The target is a CtsR family transcriptional regulator from Synergistaceae, possibly a single domain of it. The binding site is a mostly helical surface in the second half of the chain.

Target sequence: MSASSLTSKIEEYIEQLLEENGSGAISLRRKDLAELFECVPSQINYVLRSKFAPENGFLVESQRGGHGYIRVVQLTFKNCDEEVTHIQDLIGSRTSEQESKRLLMNLQNRKLLSARERLLIEVALRSQDENGRALFDVSIHKREIMRAALLKKLLTSLALS

Starting minibinder, 63 residues: NSLRSVKFLYVIYFTYGRISDGFVEFLKALSEEDYEEFKKFAYENAGDDEIELTEKLFEAYDQ

In silico complex, binder last:
Amino acid sequence: MSASSLTSKIEEYIEQLLEENGSGAISLRRKDLAELFECVPSQINYVLRSKFAPENGFLVESQRGGHGYIRVVQLTFKNCDEEVTHIQDLIGSRTSEQESKRLLMNLQNRKLLSARERLLIEVALRSQDENGRALFDVSIHKREIMRAALLKKLLTSLALS
Amino acid sequence: NSLRSVKFLYVIYFTYGRISDGFVEFLKALSEEDYEEFKKFAYENAGDDEIELTEKLFEAYDQ
């Protein structure tokens, strides 16, 4: 395995651990990483210095005691798509016509959606639903999935604007 | 813009009745000023049915 390919695999592994942890900080042993990737600890140090440097939004701290433990801390908030993730989690994979209408009316009533915006979104959702049913005989279950997907995209765009 | 986004998420949460760890973490990332303004928005616009869900959101935030 080439050094650049190995470097990328080590980087991806550490990034995956940070994502899975969710706290933005992880503790690792250099020895465990070197064993996992069958490489020398100096290659681990290279990855940490080059890919997890402060200019990339990270801080790497060696733990007191010298047992090879390091702490990788993400200094920047990694939420360029955070609002998308939250909207997706809250709406879920499916929504009924009644649920989507209730949401849009609730948003309009709280002045988070103009009457014009609500109308356009409802037209888009209804058009997709009717075309799916009438032209392609798409089942109700699949149409609810399609509705949720379109609703998420439209609301994400409005929330970010 | 973050405050507007949180207000959007609150109304979606209240409509669907779902709390997510990501939503709570987003609230924790707000400045103290934006968080207090969001609390005002949530309670000033909450109806009787909405109060229970709003309280659950802030209980999750405090944990």

Every structure and outcome here is a computer model's view of the interface, not a lab measurement. Each round mutates the binder and compares it with the parent sequence, the best design so far.

## Round 1: R4F and R18F

Problem: Binder Arg4 and Arg18 hydrogen-bond to the target backbone, the first at Leu158, the second at Leu90 and Ile91. Is R4F plus R18F helpful, harmful or neutral?

Solution: Predicted to hurt, with no reliable bound structure. Phenylalanine's side chain cannot make those bonds, though either mutation could be responsible.

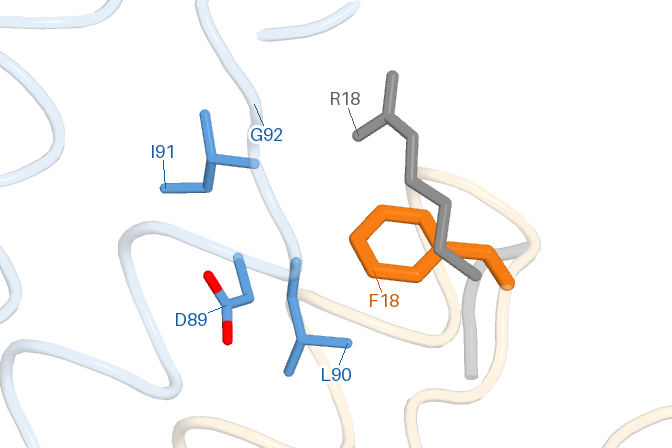
R18F overlaid on the parent's pose near target Leu90 and Ile91, with the old side chain gray, the new orange and target residues blue. Throughout, dashed lines are the polar contacts of just the one model drawn; the description keeps to bonds found in a majority of the models.

## Round 2: I12W

Problem: Binder Ile12, in helix 1, rests against target Ile87, Leu90 and Leu103. What does I12W do to engagement?

Solution: Weaker engagement is predicted, and the binder's placement is uncertain. Tryptophan may be too bulky for this hydrophobic patch.

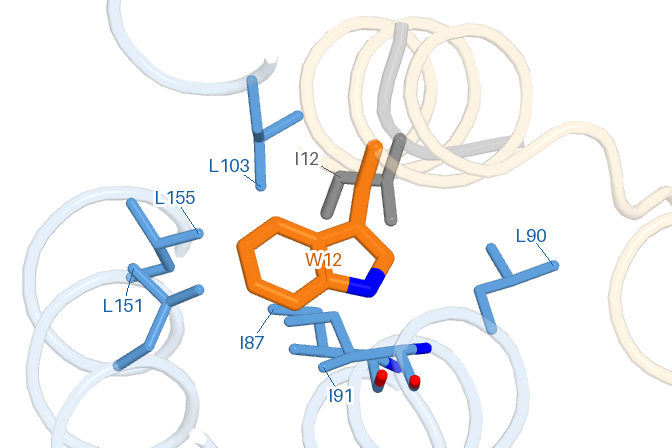
I12W overlaid on the parent's pose near target Ile87, Leu90 and Leu103.

## Round 3: I12K and F26V

Problem: Binder Ile12 occupies that patch, while Phe26 in helix 2 meets target Glu83 and His86. Should I12K and F26V go forward?

Solution: No; they are predicted to undermine binding, leaving no dependable pose. Burying lysine's charge is a plausible cause, but is not tested alone.

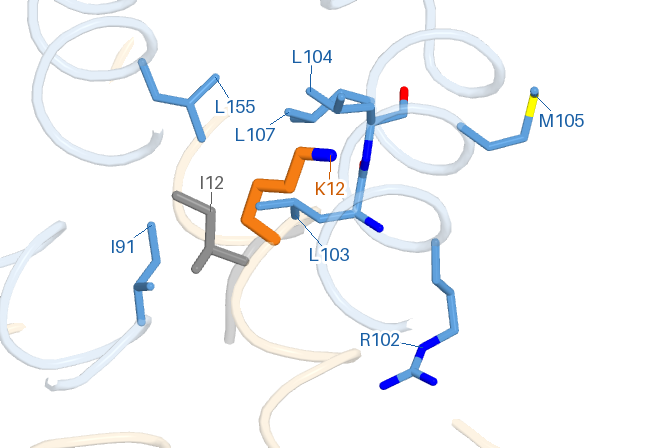
I12K overlaid on the parent's pose near target Ile91, Leu103 and Leu107.

## Round 4: S20R

Problem: Binder loop residue Ser20 grazes target Asp89 and Leu90. How does S20R change predicted affinity?

Solution: It falls. Arginine might seem to suit the nearby aspartate, and without a trustworthy pose the loss goes unexplained.

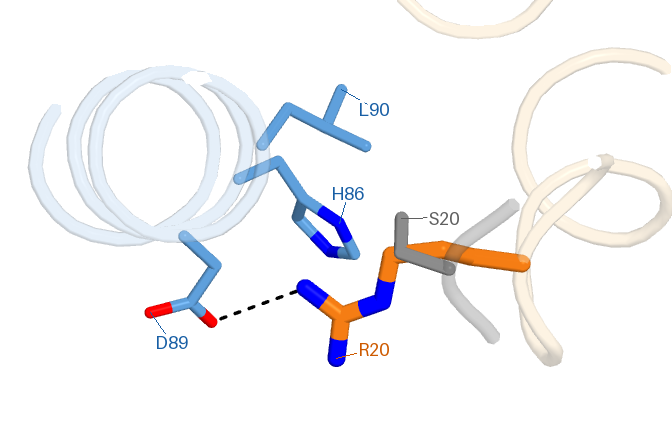
S20R beside target His86, Asp89 and Leu90.

## Round 5: N1A and T15L

Problem: Binder Asn1 brushes target Glu83 and Leu160. In helix 1, Thr15 contacts target Arg102 and Leu103 and hydrogen-bonds to Asn106. Is N1A plus T15L better, worse or a tie?

Solution: Worse in the model, which cannot place it reliably. Losing threonine's hydroxyl may matter, though the mutations are not separated.

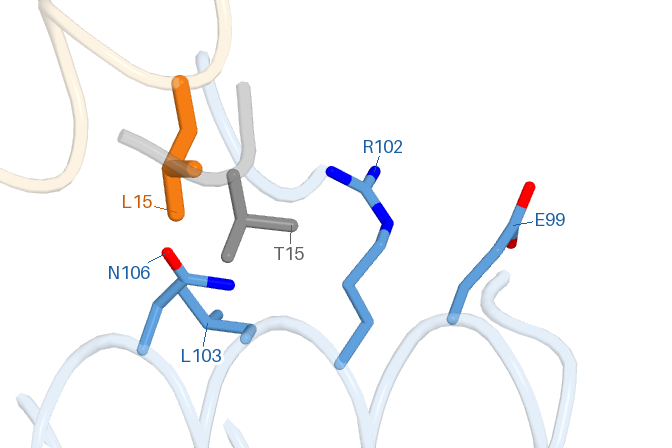
T15L beside target Arg102, Leu103 and Asn106.

## Round 6: N45D

Problem: Binder Asn45, in helix 3, just reaches target Arg110. Is N45D good or bad for binding?

Solution: Predicted to be bad, despite the complementary charge. No convincing complex emerges to show why.

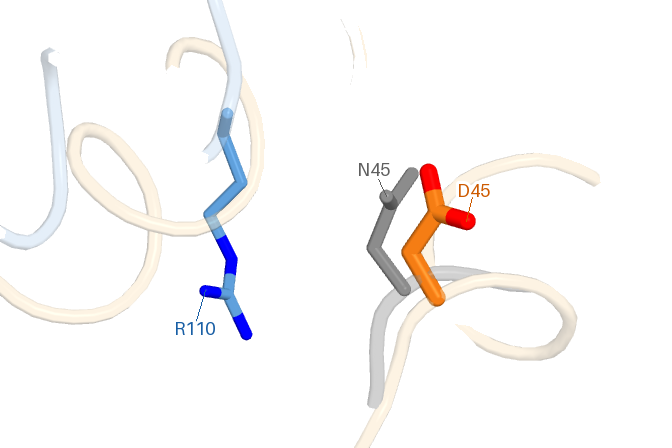
N45D overlaid on the parent's pose near target Arg110.

## Round 7: F41L

Problem: Binder Phe41, also in helix 3, leans on target Arg110. Does F41L help, hurt or do neither?

Solution: It hurts predicted binding and leaves the pose unresolved. An aromatic face may support arginine better than leucine does.

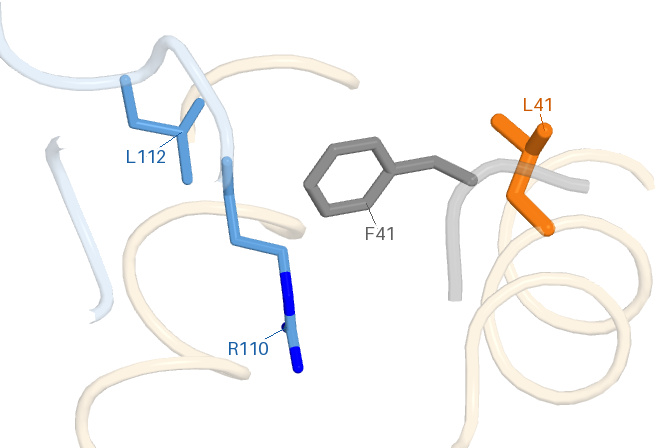
F41L beside target Arg110 and Leu112.

## Round 8: L9A

Problem: Binder Leu9, in helix 1, presses against target His86, Ile87 and Leu90. What does L9A mean for engagement?

Solution: Much stronger engagement is predicted, and L9A enters the parent sequence. Alanine only skims those residues. Binder Ser5 trades its hydrogen bonds to target Glu83 and Ala159 for bonding with His86, and binder Arg4 gains contact with target Ala159. The smaller side chain probably lets the helix seat better.

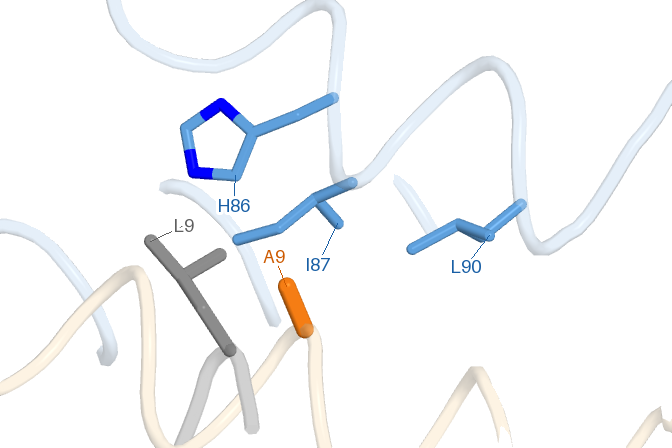
L9A beside target His86, Ile87 and Leu90.

## Round 9: F8E

Problem: Binder Phe8, in helix 1, nestles among target Leu107, Leu112, Leu113, Leu158 and Ala159. Should F8E be kept?

Solution: No; predicted binding suffers badly, with no credible pose. Glutamate would likely shed water here without finding a compensating charge.

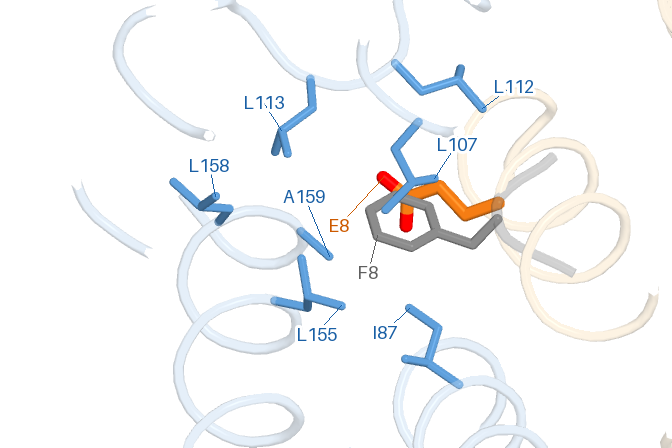
F8E among target Leu107, Leu112 and Leu158.

## Round 10: R4E and F8Q

Problem: Binder Phe8 fills that pocket, while Arg4 hydrogen-bonds to the target backbone at Leu112 and Leu158. How does predicted affinity respond to R4E plus F8Q?

Solution: It falls sharply, and the model cannot settle on a complex. Lost backbone bonds, lost hydrophobic packing or both could explain it.

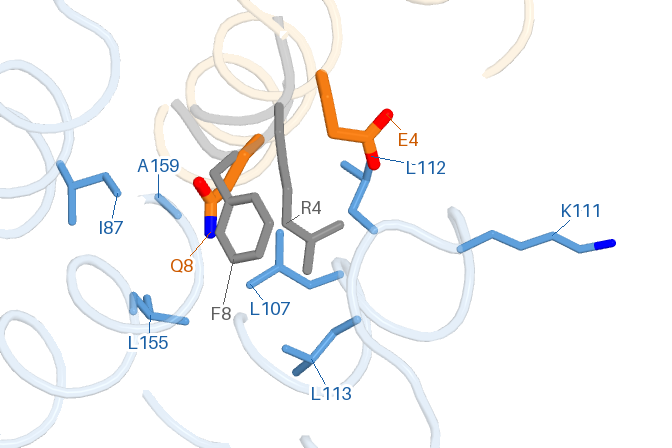
F8Q and R4E near target Leu107, Leu112 and Ala159.

## Round 11: K7E and F26A

Problem: Binder Lys7, in helix 1, touches target Leu112, and binder Phe26 touches target His86. Is K7E plus F26A better, worse or a tie?

Solution: Better, by prediction, so both join the parent sequence. Each position keeps its partner. Binder Phe8 gains target Ile87, and a backbone hydrogen bond to target Arg110 passes from binder Asn45 to Phe41. Reduced crowding or altered charge may help; neither mutation can claim the credit alone.

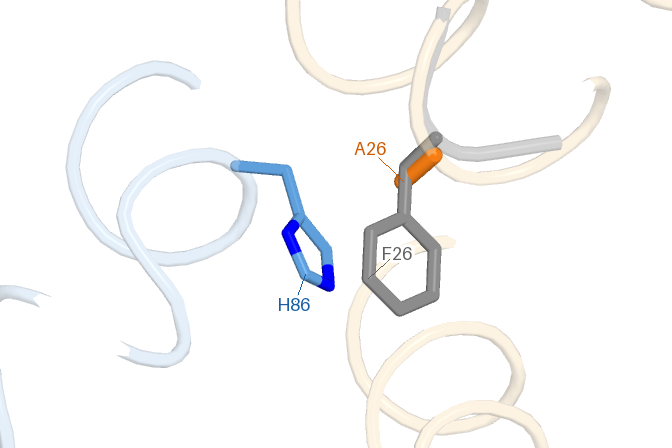
F26A beside target His86, with the old binder overlaid on the new pose.

## Round 12: F14L

Problem: Binder Phe14, in helix 1, makes glancing contact with target Asn106. Is F14L good or bad for binding?

Solution: Good in the model, and it is carried forward. Leucine grazes target Arg110, whose backbone hydrogen bond with the binder returns from Phe41 to Asn45. The benefit may be indirect, since leucine itself touches so little.

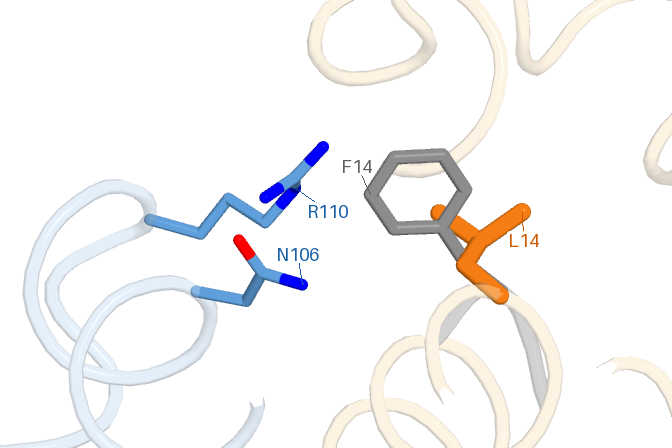
F14L beside target Asn106 and Arg110.

## Round 13: F8Y and E33D

Problem: Binder Phe8 sits in its leucine-lined pocket, while Glu33 in helix 3 has no lasting target contact. Do F8Y and E33D help, hurt or do neither?

Solution: The prediction is about neutral, so the parent sequence stays. Tyrosine keeps most of the packing and hydrogen-bonds to the backbone of target Leu112. Retaining the ring probably preserves the fit.

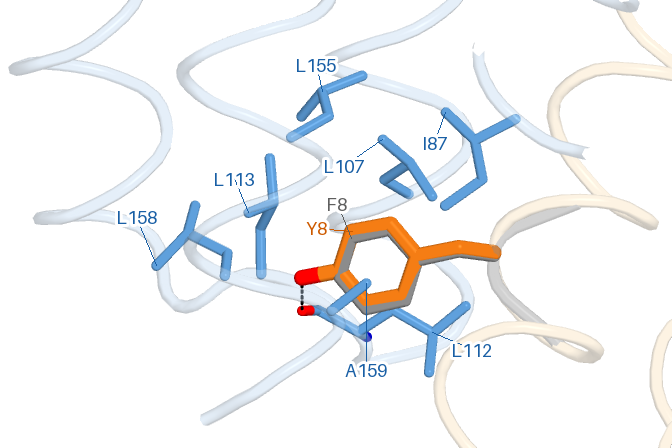
F8Y among target Leu107, Leu112 and Leu158.

## Round 14: E7M and T15E

Problem: Binder Glu7 touches target Leu112, and binder Thr15 hydrogen-bonds to target Arg102 and Asn106. How do E7M and T15E affect engagement?

Solution: Weaker engagement is expected. Methionine keeps the same partner. Glutamate forms a salt bridge with target Arg102 but loses threonine's hydrogen bonds and approaches target Glu99. Those costs may outweigh the bridge, although E7M could contribute.

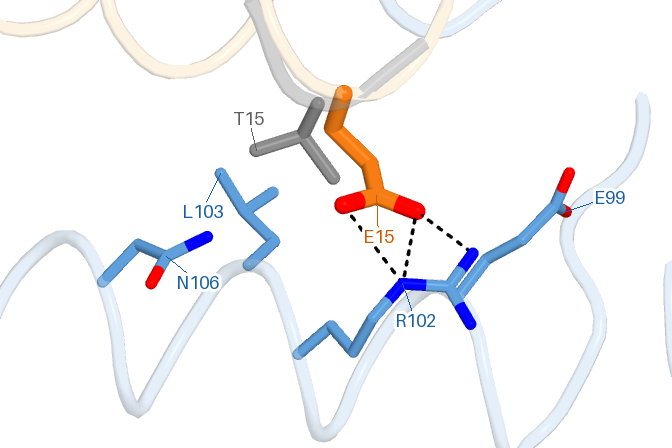
T15E beside target Glu99, Arg102 and Asn106.

## Round 15: V11A

Problem: Binder Val11, in helix 1, lies against target Asn106, Leu107 and Arg110. Should V11A go forward?

Solution: No; it weakens modelled binding. Alanine reaches only target Leu107, suggesting that valine's branches fill useful space.

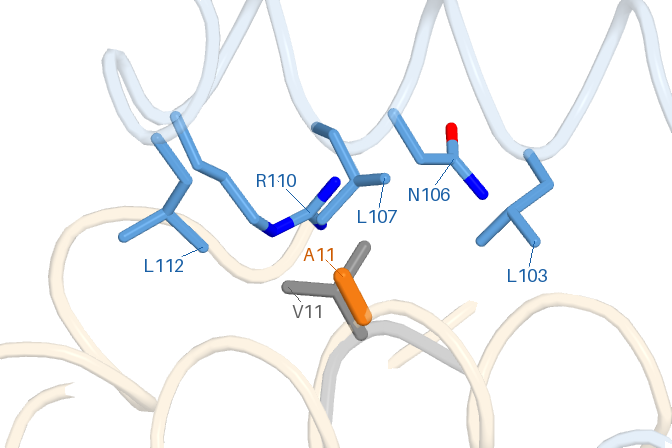
V11A beside target Asn106, Leu107 and Arg110.

## Round 16: A9F

Problem: Binder Ala9 lightly contacts target His86, Ile87 and Leu90. What happens to predicted affinity with A9F?

Solution: It drops steeply. Phenylalanine packs against those residues, but binder Ser5 loses its bond to target His86, and binder Arg4 and Thr15 lose packing. As with leucine, bulk here seems to unseat the helix.

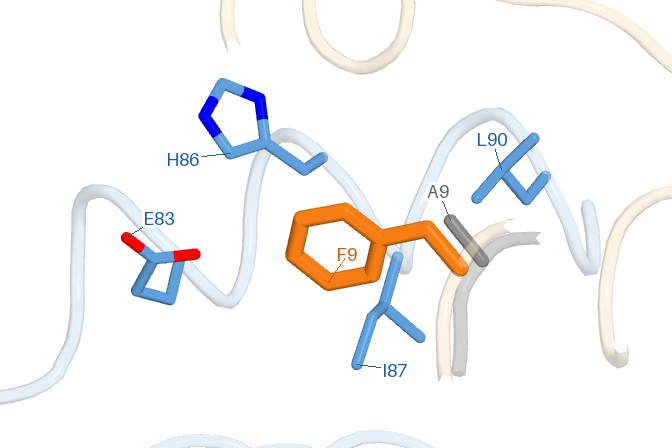
A9F beside target His86, Ile87 and Leu90.

## Round 17: Y16F and F41W

Problem: Binder Tyr16, in helix 1, hydrogen-bonds to target Thr95, and binder Phe41 now rests on target Leu112. Is Y16F plus F41W better, worse or a tie?

Solution: Roughly a predicted tie, so neither is kept. Binder Phe16 loses the bond but contacts target Ile91, Glu99 and Leu103, while tryptophan retains target Leu112. Aromatic packing may suffice at both positions.

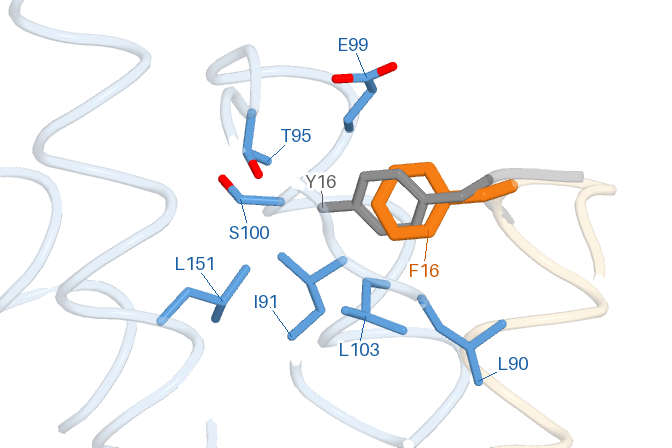
Y16F near target Ile91, Thr95, Glu99 and Leu103.

## Round 18: F23R

Problem: Binder Phe23, in helix 2, covers target Leu90. Is F23R good or bad for binding?

Solution: Very bad, the model predicts. Arginine only brushes target His86 and Leu90. Binder Arg18 and Ser20 pick up contact with that leucine, but apparently cannot replace the hydrophobic ring.

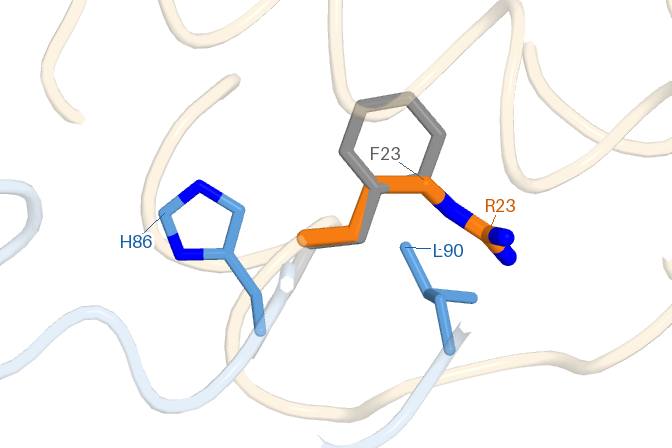
F23R beside target His86 and Leu90, with the old binder overlaid on the new pose.

## What this target wants

The best design carries K7E, L9A, F14L and F26A. It is predicted to bind far better than the start, with a confidently modelled interface.

Final sequence: NSLRSVEFAYVIYLTYGRISDGFVEALKALSEEDYEEFKKFAYENAGDDEIELTEKLFEAYDQ

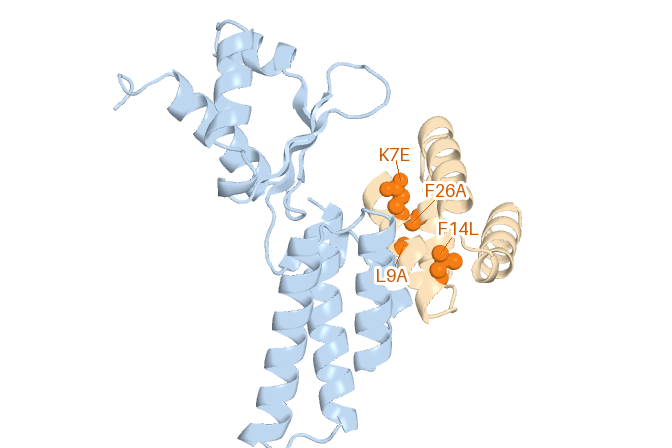
The final complex, with the target pale blue, the binder pale orange and side chains that differ from the start as orange spheres.

The predictions favor an interface carried by binder helix 1: an aromatic ring at position 8 in the target's leucine-lined pocket, with branched, hydrophobic Val11 and Ile12 alongside. Binder Phe23 covers target Leu90, and aromatics suit positions 16 and 41. Around this core, the favored binder keeps Arg4 and Arg18 bonded to the target backbone, Ser5 and Thr15 bonded to target His86 and Asn106, and its own Asn45 and Glu50 engaging target Arg110.

More contact is not always better. The model strongly prefers alanine at binder position 9, prefers leucine to phenylalanine at 14, and favors Glu7 with Ala26 as a pair. It disfavors bulk at 9, tryptophan at 12, trimming 11 or 41, and charge at 8, 23 and probably 12. Placing an opposite charge near a target side chain brings no predicted gain in the variants tried at 15, 20 and 45.